A minibinder for an Lcl C-terminal domain

Our starting design is a minibinder of 94 residues that lays one strand alongside a strand of its target, an Lcl C-terminal domain-containing protein from Comamonadaceae.

The target sequence: MVIDTRAKLAWPRCAEGMSWNGKTCSGQAEVFSYKQAMTHAAERNKAENLRWRLPRVNELKRLLDRSSKPQGLNPELFPNAPRDWHWTGTAAVNAQRLNTYNYAQVDKSSSISGLSAQQAWAVNTETLQAVPDMGKGNGLLLRLVRPATEAELGPQTSSAP

The starting binder: GLPIEIRITSMERESPETLRLRVDAFLPDTGQRFILEVTYDKEMQDPDEPNIIVLSFYRYEIEGDPDHFDFVQAQVEPRIADEVYRLRKTLGLN

Folding the sequences together gives this model.
């Protein structure tokens, strides 16, 4: 696990679909539609009794380092990391309160809800770009996250006499 | 459409800049229930587009078939965005 102590988050070293072999991440990273990603997180929560979820955009972006070589995920923390688009749990929702006297808008529900219903934020770990409009049917990489435990945050140094 | 009952069951300040909401969605025709945790983070909002509310869907709990995830989220999103839009100035989140 990689611990973000400031955010109090724990990240697996490997993308979902890969396995830690004691030294590196092995196997093929799996791609998920948005629905498959959400289902996978819920199933992993139930199986492990942990609070796994998709990351927020800003949480995943905190792992990215422009000065890393190559840029993106630190290869010492995240070895053999795929360098492509990853899902987030973040969506942009149009909450525009329509003027009741605006006759140009005749189908409010399709205009307002269409973006977020079919699109979510994704982050590219190669280019460091984040976009709000990734189509939810696309197969993207996935890195789940959970709250760090008290032990993972380093209580061992505080227990010294 | 498919009937759905949506209730915001809690709303709390996770931090000075983050509002966390718990949402209960129930589909009476199928008996399925979804619990969603949603956050609004001031840092993620674009001040030049105040009518676009950026939400993060934090966690799901599902009793039943997950095939309805996309439908449930699509129904919940405008309800949460409207509530946050209405309250954000009162709560000091904008």
């Amino acid at each position: 696990m990689v611990i973000d102590t400031r955010a109090k988050l724990a990240w697996p070293r490997c993308a979902e679909g890969m396995s830690w072999n004691g030294k590196t991440c092995s196997g093929q990273a799996e791609v998920f539609s948005y629905k498959q990603a959400m289902t996978h997180a819920a199933e992993r929560n139930k199986a492990e009794n942990l609070r796994w979820r998709l990351p927020r955009v800003n949480e995943l972006k905190r792992l990215l380092d422009r000065s890393s070589k190559p840029q993106g995920l630190n290869p010492e923390l995240f070895p053999n990391a795929p360098r492509d688009w990853h899902w987030t749990g973040t969506a942009a929702v149009n909450a525009q309160r329509l003027n009741t006297y605006n006759y140009a808008q005749v189908d409010k529900s399709s205009s307002i809800s269409g973006l977020s219903a079919q699109q979510a934020w994704a982050v590219n770990t190669e280019t460091l770009q984040a976009v709000p409009d990734m189509g939810k049917g696309n197969g993207l990489l996935l890195r789940l996250v959970r709250p760090a435990t008290e032990a993972e945050l380093g209580p061992q140094t505080s227990s010294a006499p | 459409g498919l009937p759905i009952e949506i209730r915001i069951t809690s709303m709390e300040r996770e931090s000075p800049e983050t509002l966390r909401l718990r949402v209960d969605a129930f589909l009476p025709d199928t008996g399925q229930r979804f619990i969603l945790e949603v956050t609004y983070d001031k840092e993620m909002q674009d001040p030049d587009e105040p009518n676009i509310i950026v939400l993060s869907f934090y966690r799901y709990e599902i009793e039943g078939d997950p095939d309805h995830f996309d439908f449930v989220q699509a129904q919940v999103e405008p309800r949460i965005a409207d509530e946050v839009y209405r309250l954000r100035k009162t709560l000091g989140l904008n």

Every structure here is a model, and every effect on binding is computed from those models rather than measured.

Binder residues N51, I53, L55 and F57, in and just before strand 4, make backbone hydrogen bonds with target A95, V93, A91 and G89. The binder's strand 3 faces target R51, R56 and N58, while its helix reaches from target Y34 and M38 to V93 and A95. We compare each trial with the parent sequence, meaning the best design so far.

We begin with S56K in strand 4, which is predicted to bind far more weakly. The serine rests against target R56 and hydrogen-bonds to T90, whereas the lysine variant cannot be placed reliably. A long, positive side chain probably fits poorly beside that arginine.

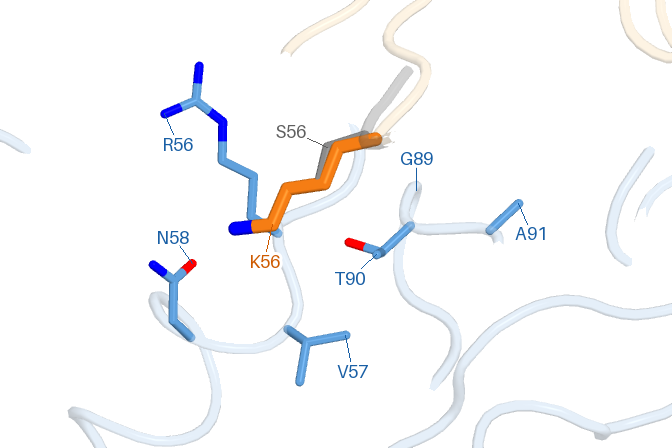
S56K laid onto the parent's pose near target R56 and T90, with the old side chain gray, the new one orange and target residues blue. In every panel, a dashed line is a polar contact in that particular model; the text follows the consensus of the predictions, so the two can differ.

With Q73Y in the helix, predicted affinity hardly moves. The glutamine hydrogen-bonds to target Y34, and the tyrosine leans on M38 instead, perhaps an even trade.

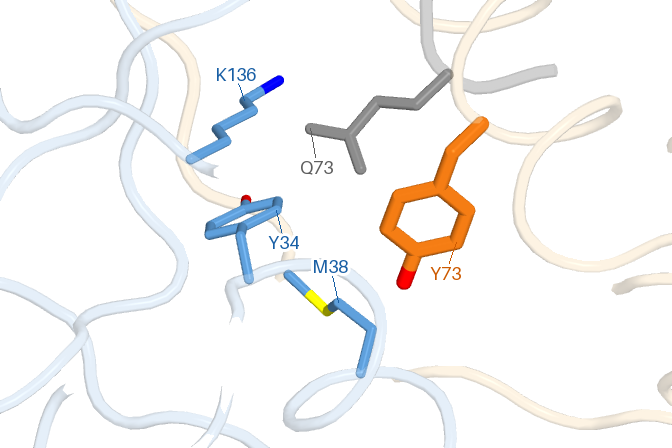
Q73Y with target Y34, M38 and K136.

Pairing D41H in strand 3 with F69W in the helix makes predicted binding much weaker. In the parent, D41 hydrogen-bonds to target N58 and F69 touches target M38. The variant has no dependable pose, so either a lost bond or an oversized ring could be responsible.

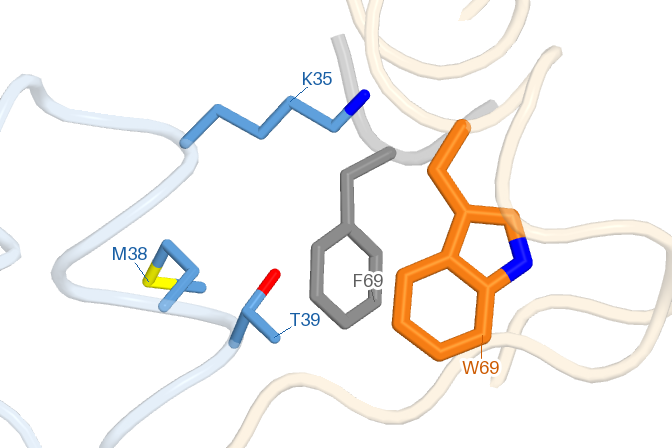
F69W with target K35, M38 and T39.

The loop mutation N51E, together with S56H, is predicted to bind about as well as the parent. E51 keeps the backbone bond to target A95 but leaves Q96. The histidine still hydrogen-bonds to target T90, so a larger residue can fit here, at least in this pairing.

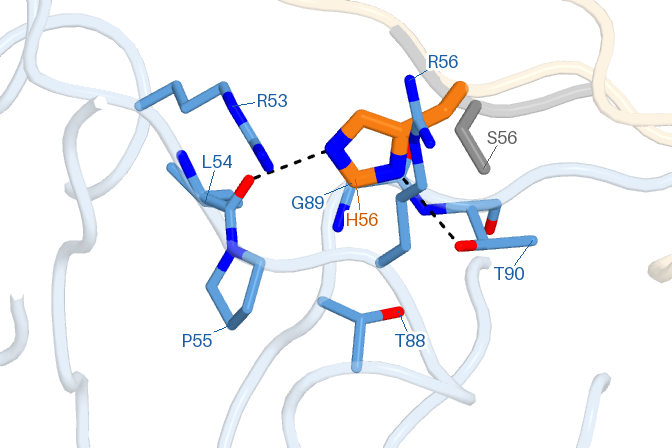
S56H with target R56, G89 and T90.

T39D in strand 3 and M44N in the following loop leave predicted binding essentially unchanged. The aspartate forms a salt bridge with target R56, while the asparagine gives up most of methionine's contact with target V57 and N58. The effects may cancel.

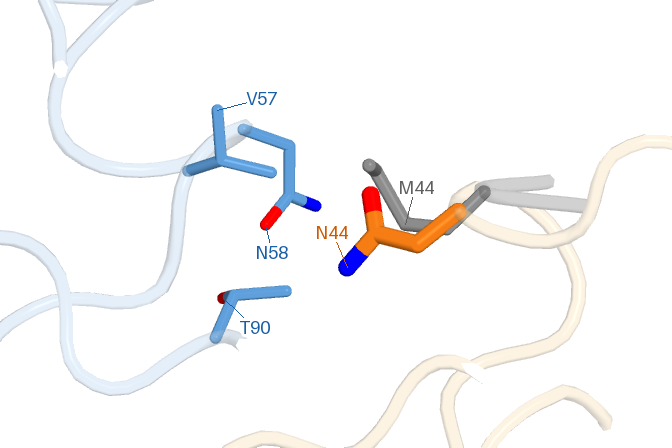
M44N with target V57, N58 and T90.

Predicted affinity falls when E37W in strand 3 accompanies S56T. Tryptophan removes the charge that paired with target R51, and threonine adds a branch near target T90. Either could matter, but the pose is too uncertain to tell.

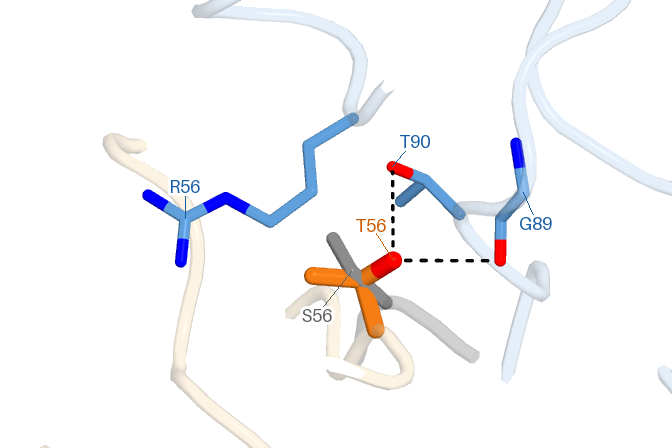
S56T with target R56, G89 and T90.

Y58R, in strand 4, is predicted to bind worse. The tyrosine lies against target R53, and the variant finds no convincing placement. Repulsion from this arginine-rich surface is a plausible reason.

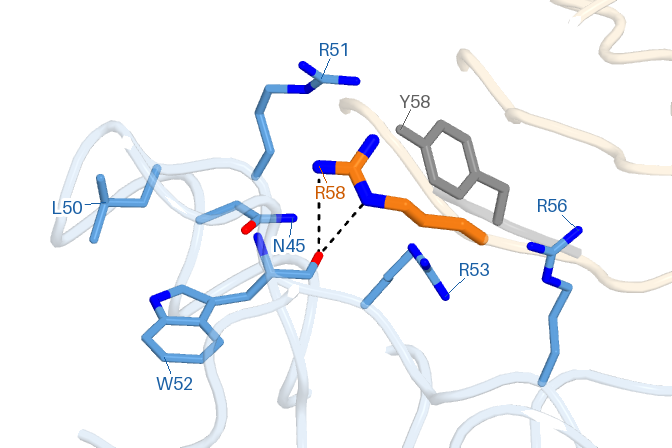
Y58R with target R51, R53 and R56.

Next come P66R in a loop and A74I in the helix, and predicted affinity falls sharply. The original residues touch target T39 and A117, respectively. Larger replacements may crowd those spots, though we have no trustworthy pose to check.

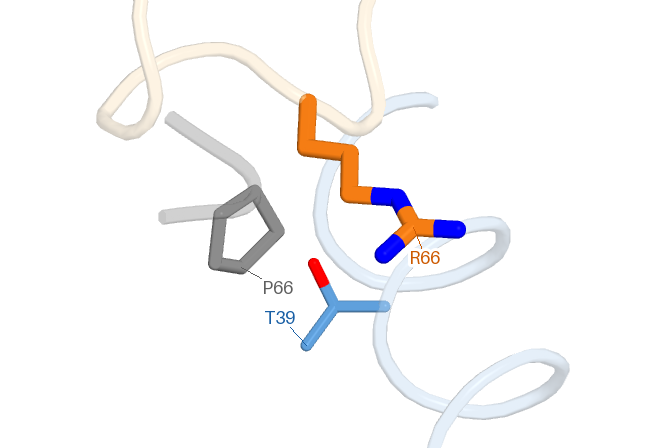
P66R beside target T39.

Combining T39Y with the helix mutation P78Q gives a design predicted to bind more tightly. Y39 stays against target R56, though without threonine's hydrogen bond. Where proline only grazed target V93, glutamine reaches the backbone of N94 and hydrogen-bonds to it. Elsewhere, binder E43 gains a bond to target N58, and binder D67 loses its salt bridge with target K35. We cannot divide the credit, and both mutations enter the parent sequence.

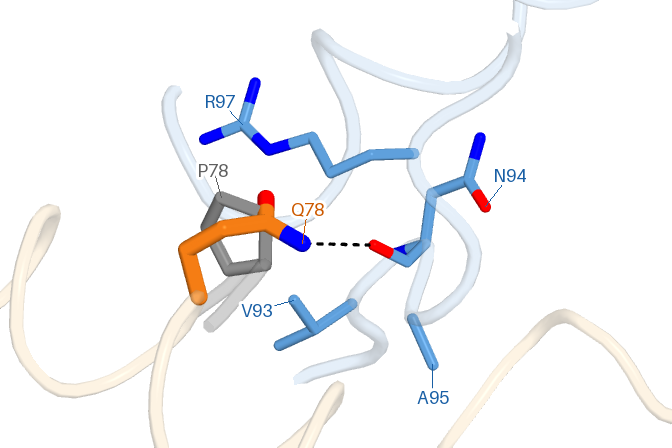
P78Q with target V93, N94 and A95.

With R22E in strand 2, predicted affinity rises. Neither residue holds a steady target contact in this comparison, so contacts do not explain the gain. Reversing the charge may suit the target's arginines at a distance. E22 is carried forward.

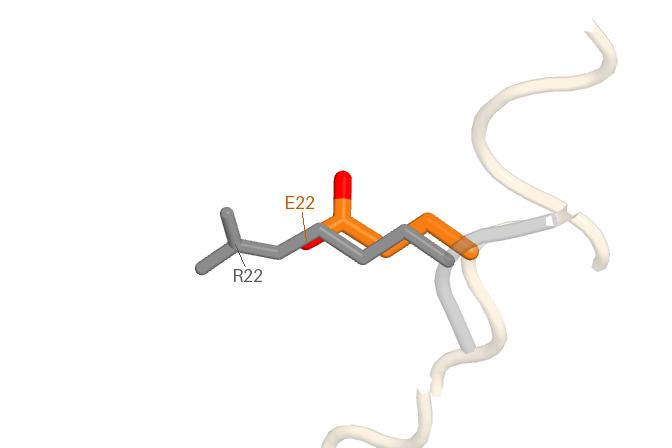
R22E, with no target residue near enough to draw.

I52D in strand 4 plus Y85Q in the helix is predicted to bind more weakly. Position 52 exchanges hydrophobic contact with target I112 for a hydrogen bond to N94, while Q85 remains against target A95. The new bond may not repay the loss of nonpolar surface.

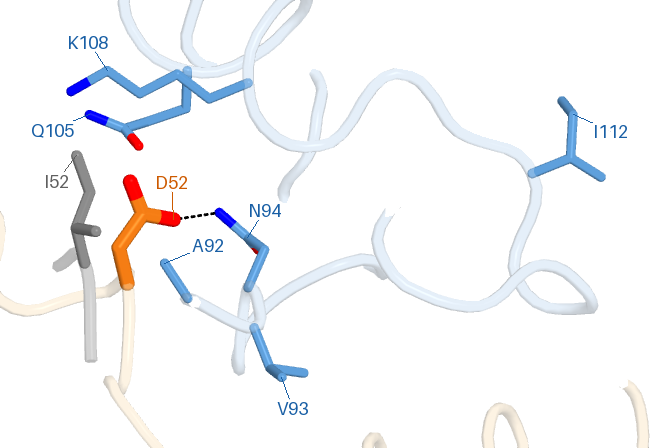
I52D with target A92, N94 and I112.

The strand 4 neighbours Y58G and R59L are together predicted to bind far better. Glycine gives up most of the contact with target R53, which binder Y39 now meets. Leucine settles onto target M38, T39 and A42, a helical patch the arginine only brushed, and binder Y60 gains a backbone hydrogen bond to target N45. A nonpolar side chain plausibly suits that patch, and removing the ring may make room, but neither mutation is tested alone. Both join the parent sequence.

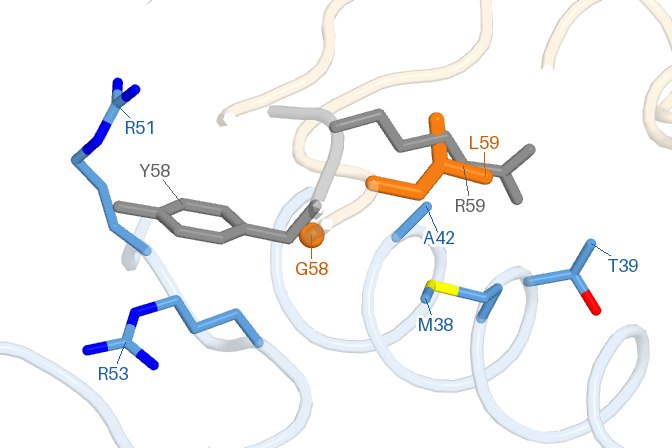
R59L and Y58G with target M38, T39, A42 and R53.

For S56Q with F69Y, predicted binding is far weaker. The glutamine adds hydrogen bonds to the target backbone at L54 and T90, and Y69 keeps phenylalanine's partners, target K35 and M38. Binder Y39 loses touch with target R53, but the contacts do not readily explain so large a drop.

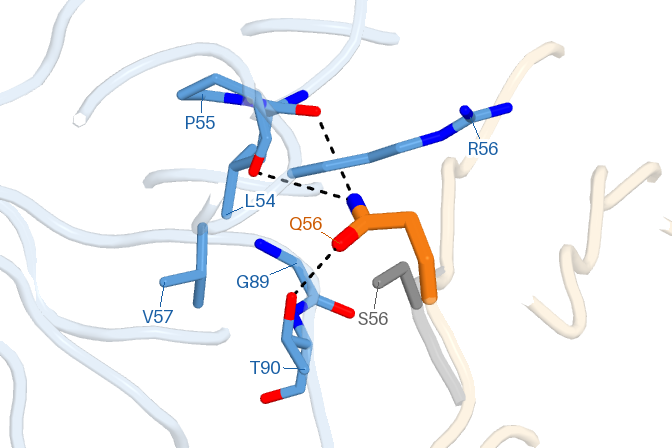
S56Q with target L54, R56 and T90.

When L55N in strand 4 comes with S56H, predicted affinity falls steeply. N55 retains the backbone bond to target A91, but the pose shifts, H56 lacks serine's bond to target T90, and binder N51 loses its bond to target A95. Histidine was tolerated earlier, which casts suspicion on L55N, although the parent has changed since then.

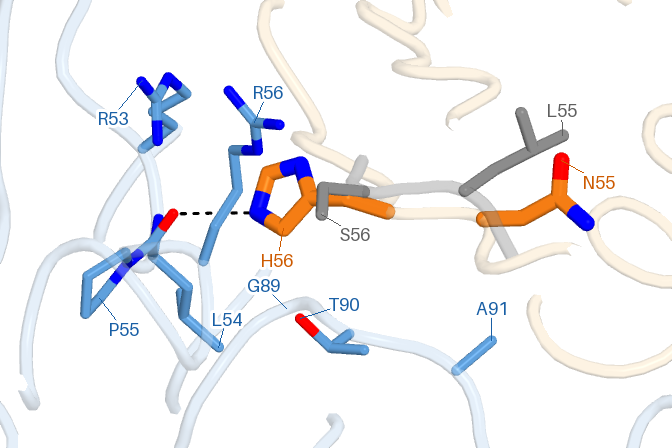
S56H and L55N with target R56, T90 and A91.

N51G makes little difference to predicted binding. The bond to target A95 survives, as we might expect of one that needs only backbone atoms.

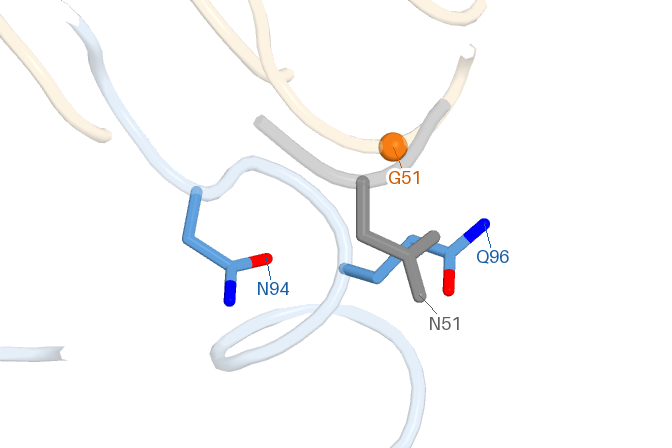
N51G with target N94 and Q96.

In the helix, D82Q is predicted to bind much like the parent. The aspartate's hydrogen bond to the backbone of target Q96 disappears, and glutamine merely skims A95. That bond seems dispensable.

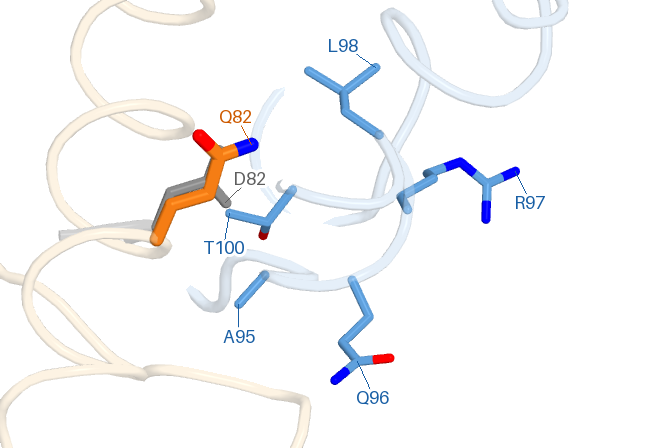
D82Q with target A95, Q96 and R97.

V54T and Y60L, both in strand 4, leave predicted affinity about level. Threonine loosens the contact with target A92, while leucine preserves the backbone bond to target N45 and the contact with R51. New salt bridges to target R53 and K35 may offset packing lost elsewhere.

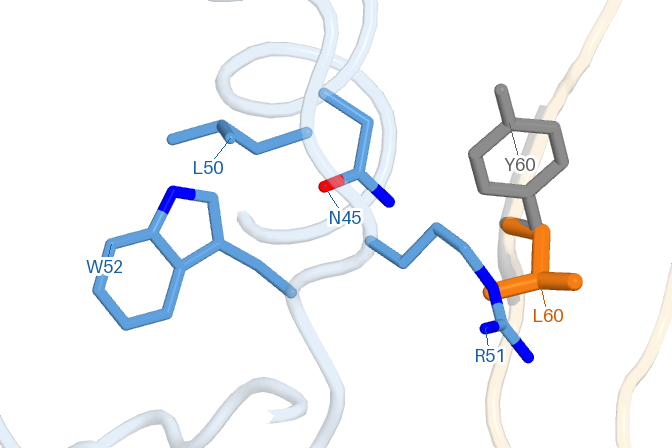
Y60L with target N45, L50 and R51.

With N51S, predicted binding holds steady. Serine keeps the backbone bond to target A95 and also touches Q96, again suggesting that this side chain matters little.

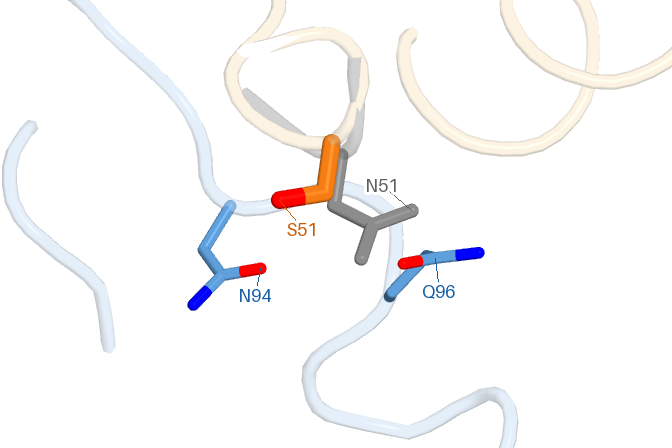
N51S with target N94 and Q96.

The best design overall carries R22E, T39Y, Y58G, R59L and P78Q. It is predicted to bind far more tightly than the start, and its interface is modelled with confidence.

Its sequence: GLPIEIRITSMERESPETLRLEVDAFLPDTGQRFILEVYYDKEMQDPDEPNIIVLSFGLYEIEGDPDHFDFVQAQVEQRIADEVYRLRKTLGLN

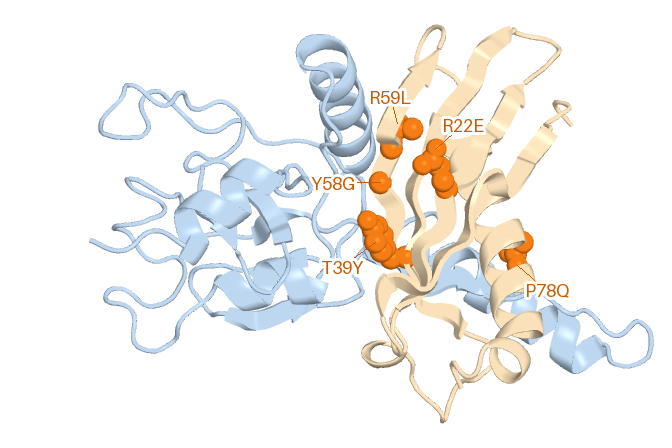
The whole complex, with the target pale blue, the binder pale orange and side chains that differ from the start as orange spheres.

So what does this target want? The predictions favor a binder strand paired with target G89 to A95, with nonpolar residues apparently preferred at binder positions 52 and 55. Serine is the safest choice at 56, being small and able to hydrogen-bond to target T90. Binder position 51 works through its backbone and accepts several side chains.

Around that strand, the favored design combines G58 with a hydrophobic L59 against target M38, T39 and A42. It also combines an aromatic Y39 against target R53 and R56 with a polar Q78 that reaches the backbone of target N94. Acidic residues face the arginines: in the final model, binder E22 and E37 pair with target R51, and binder E14 and D41 with target R56.

The predictions argue against positive charge at binder positions 22, 56 and 58 and, less certainly, against added bulk at 66, 69 and 74, which change only in paired mutations. Nor do they reliably reward an extra hydrogen bond or salt bridge when packing is lost along the way.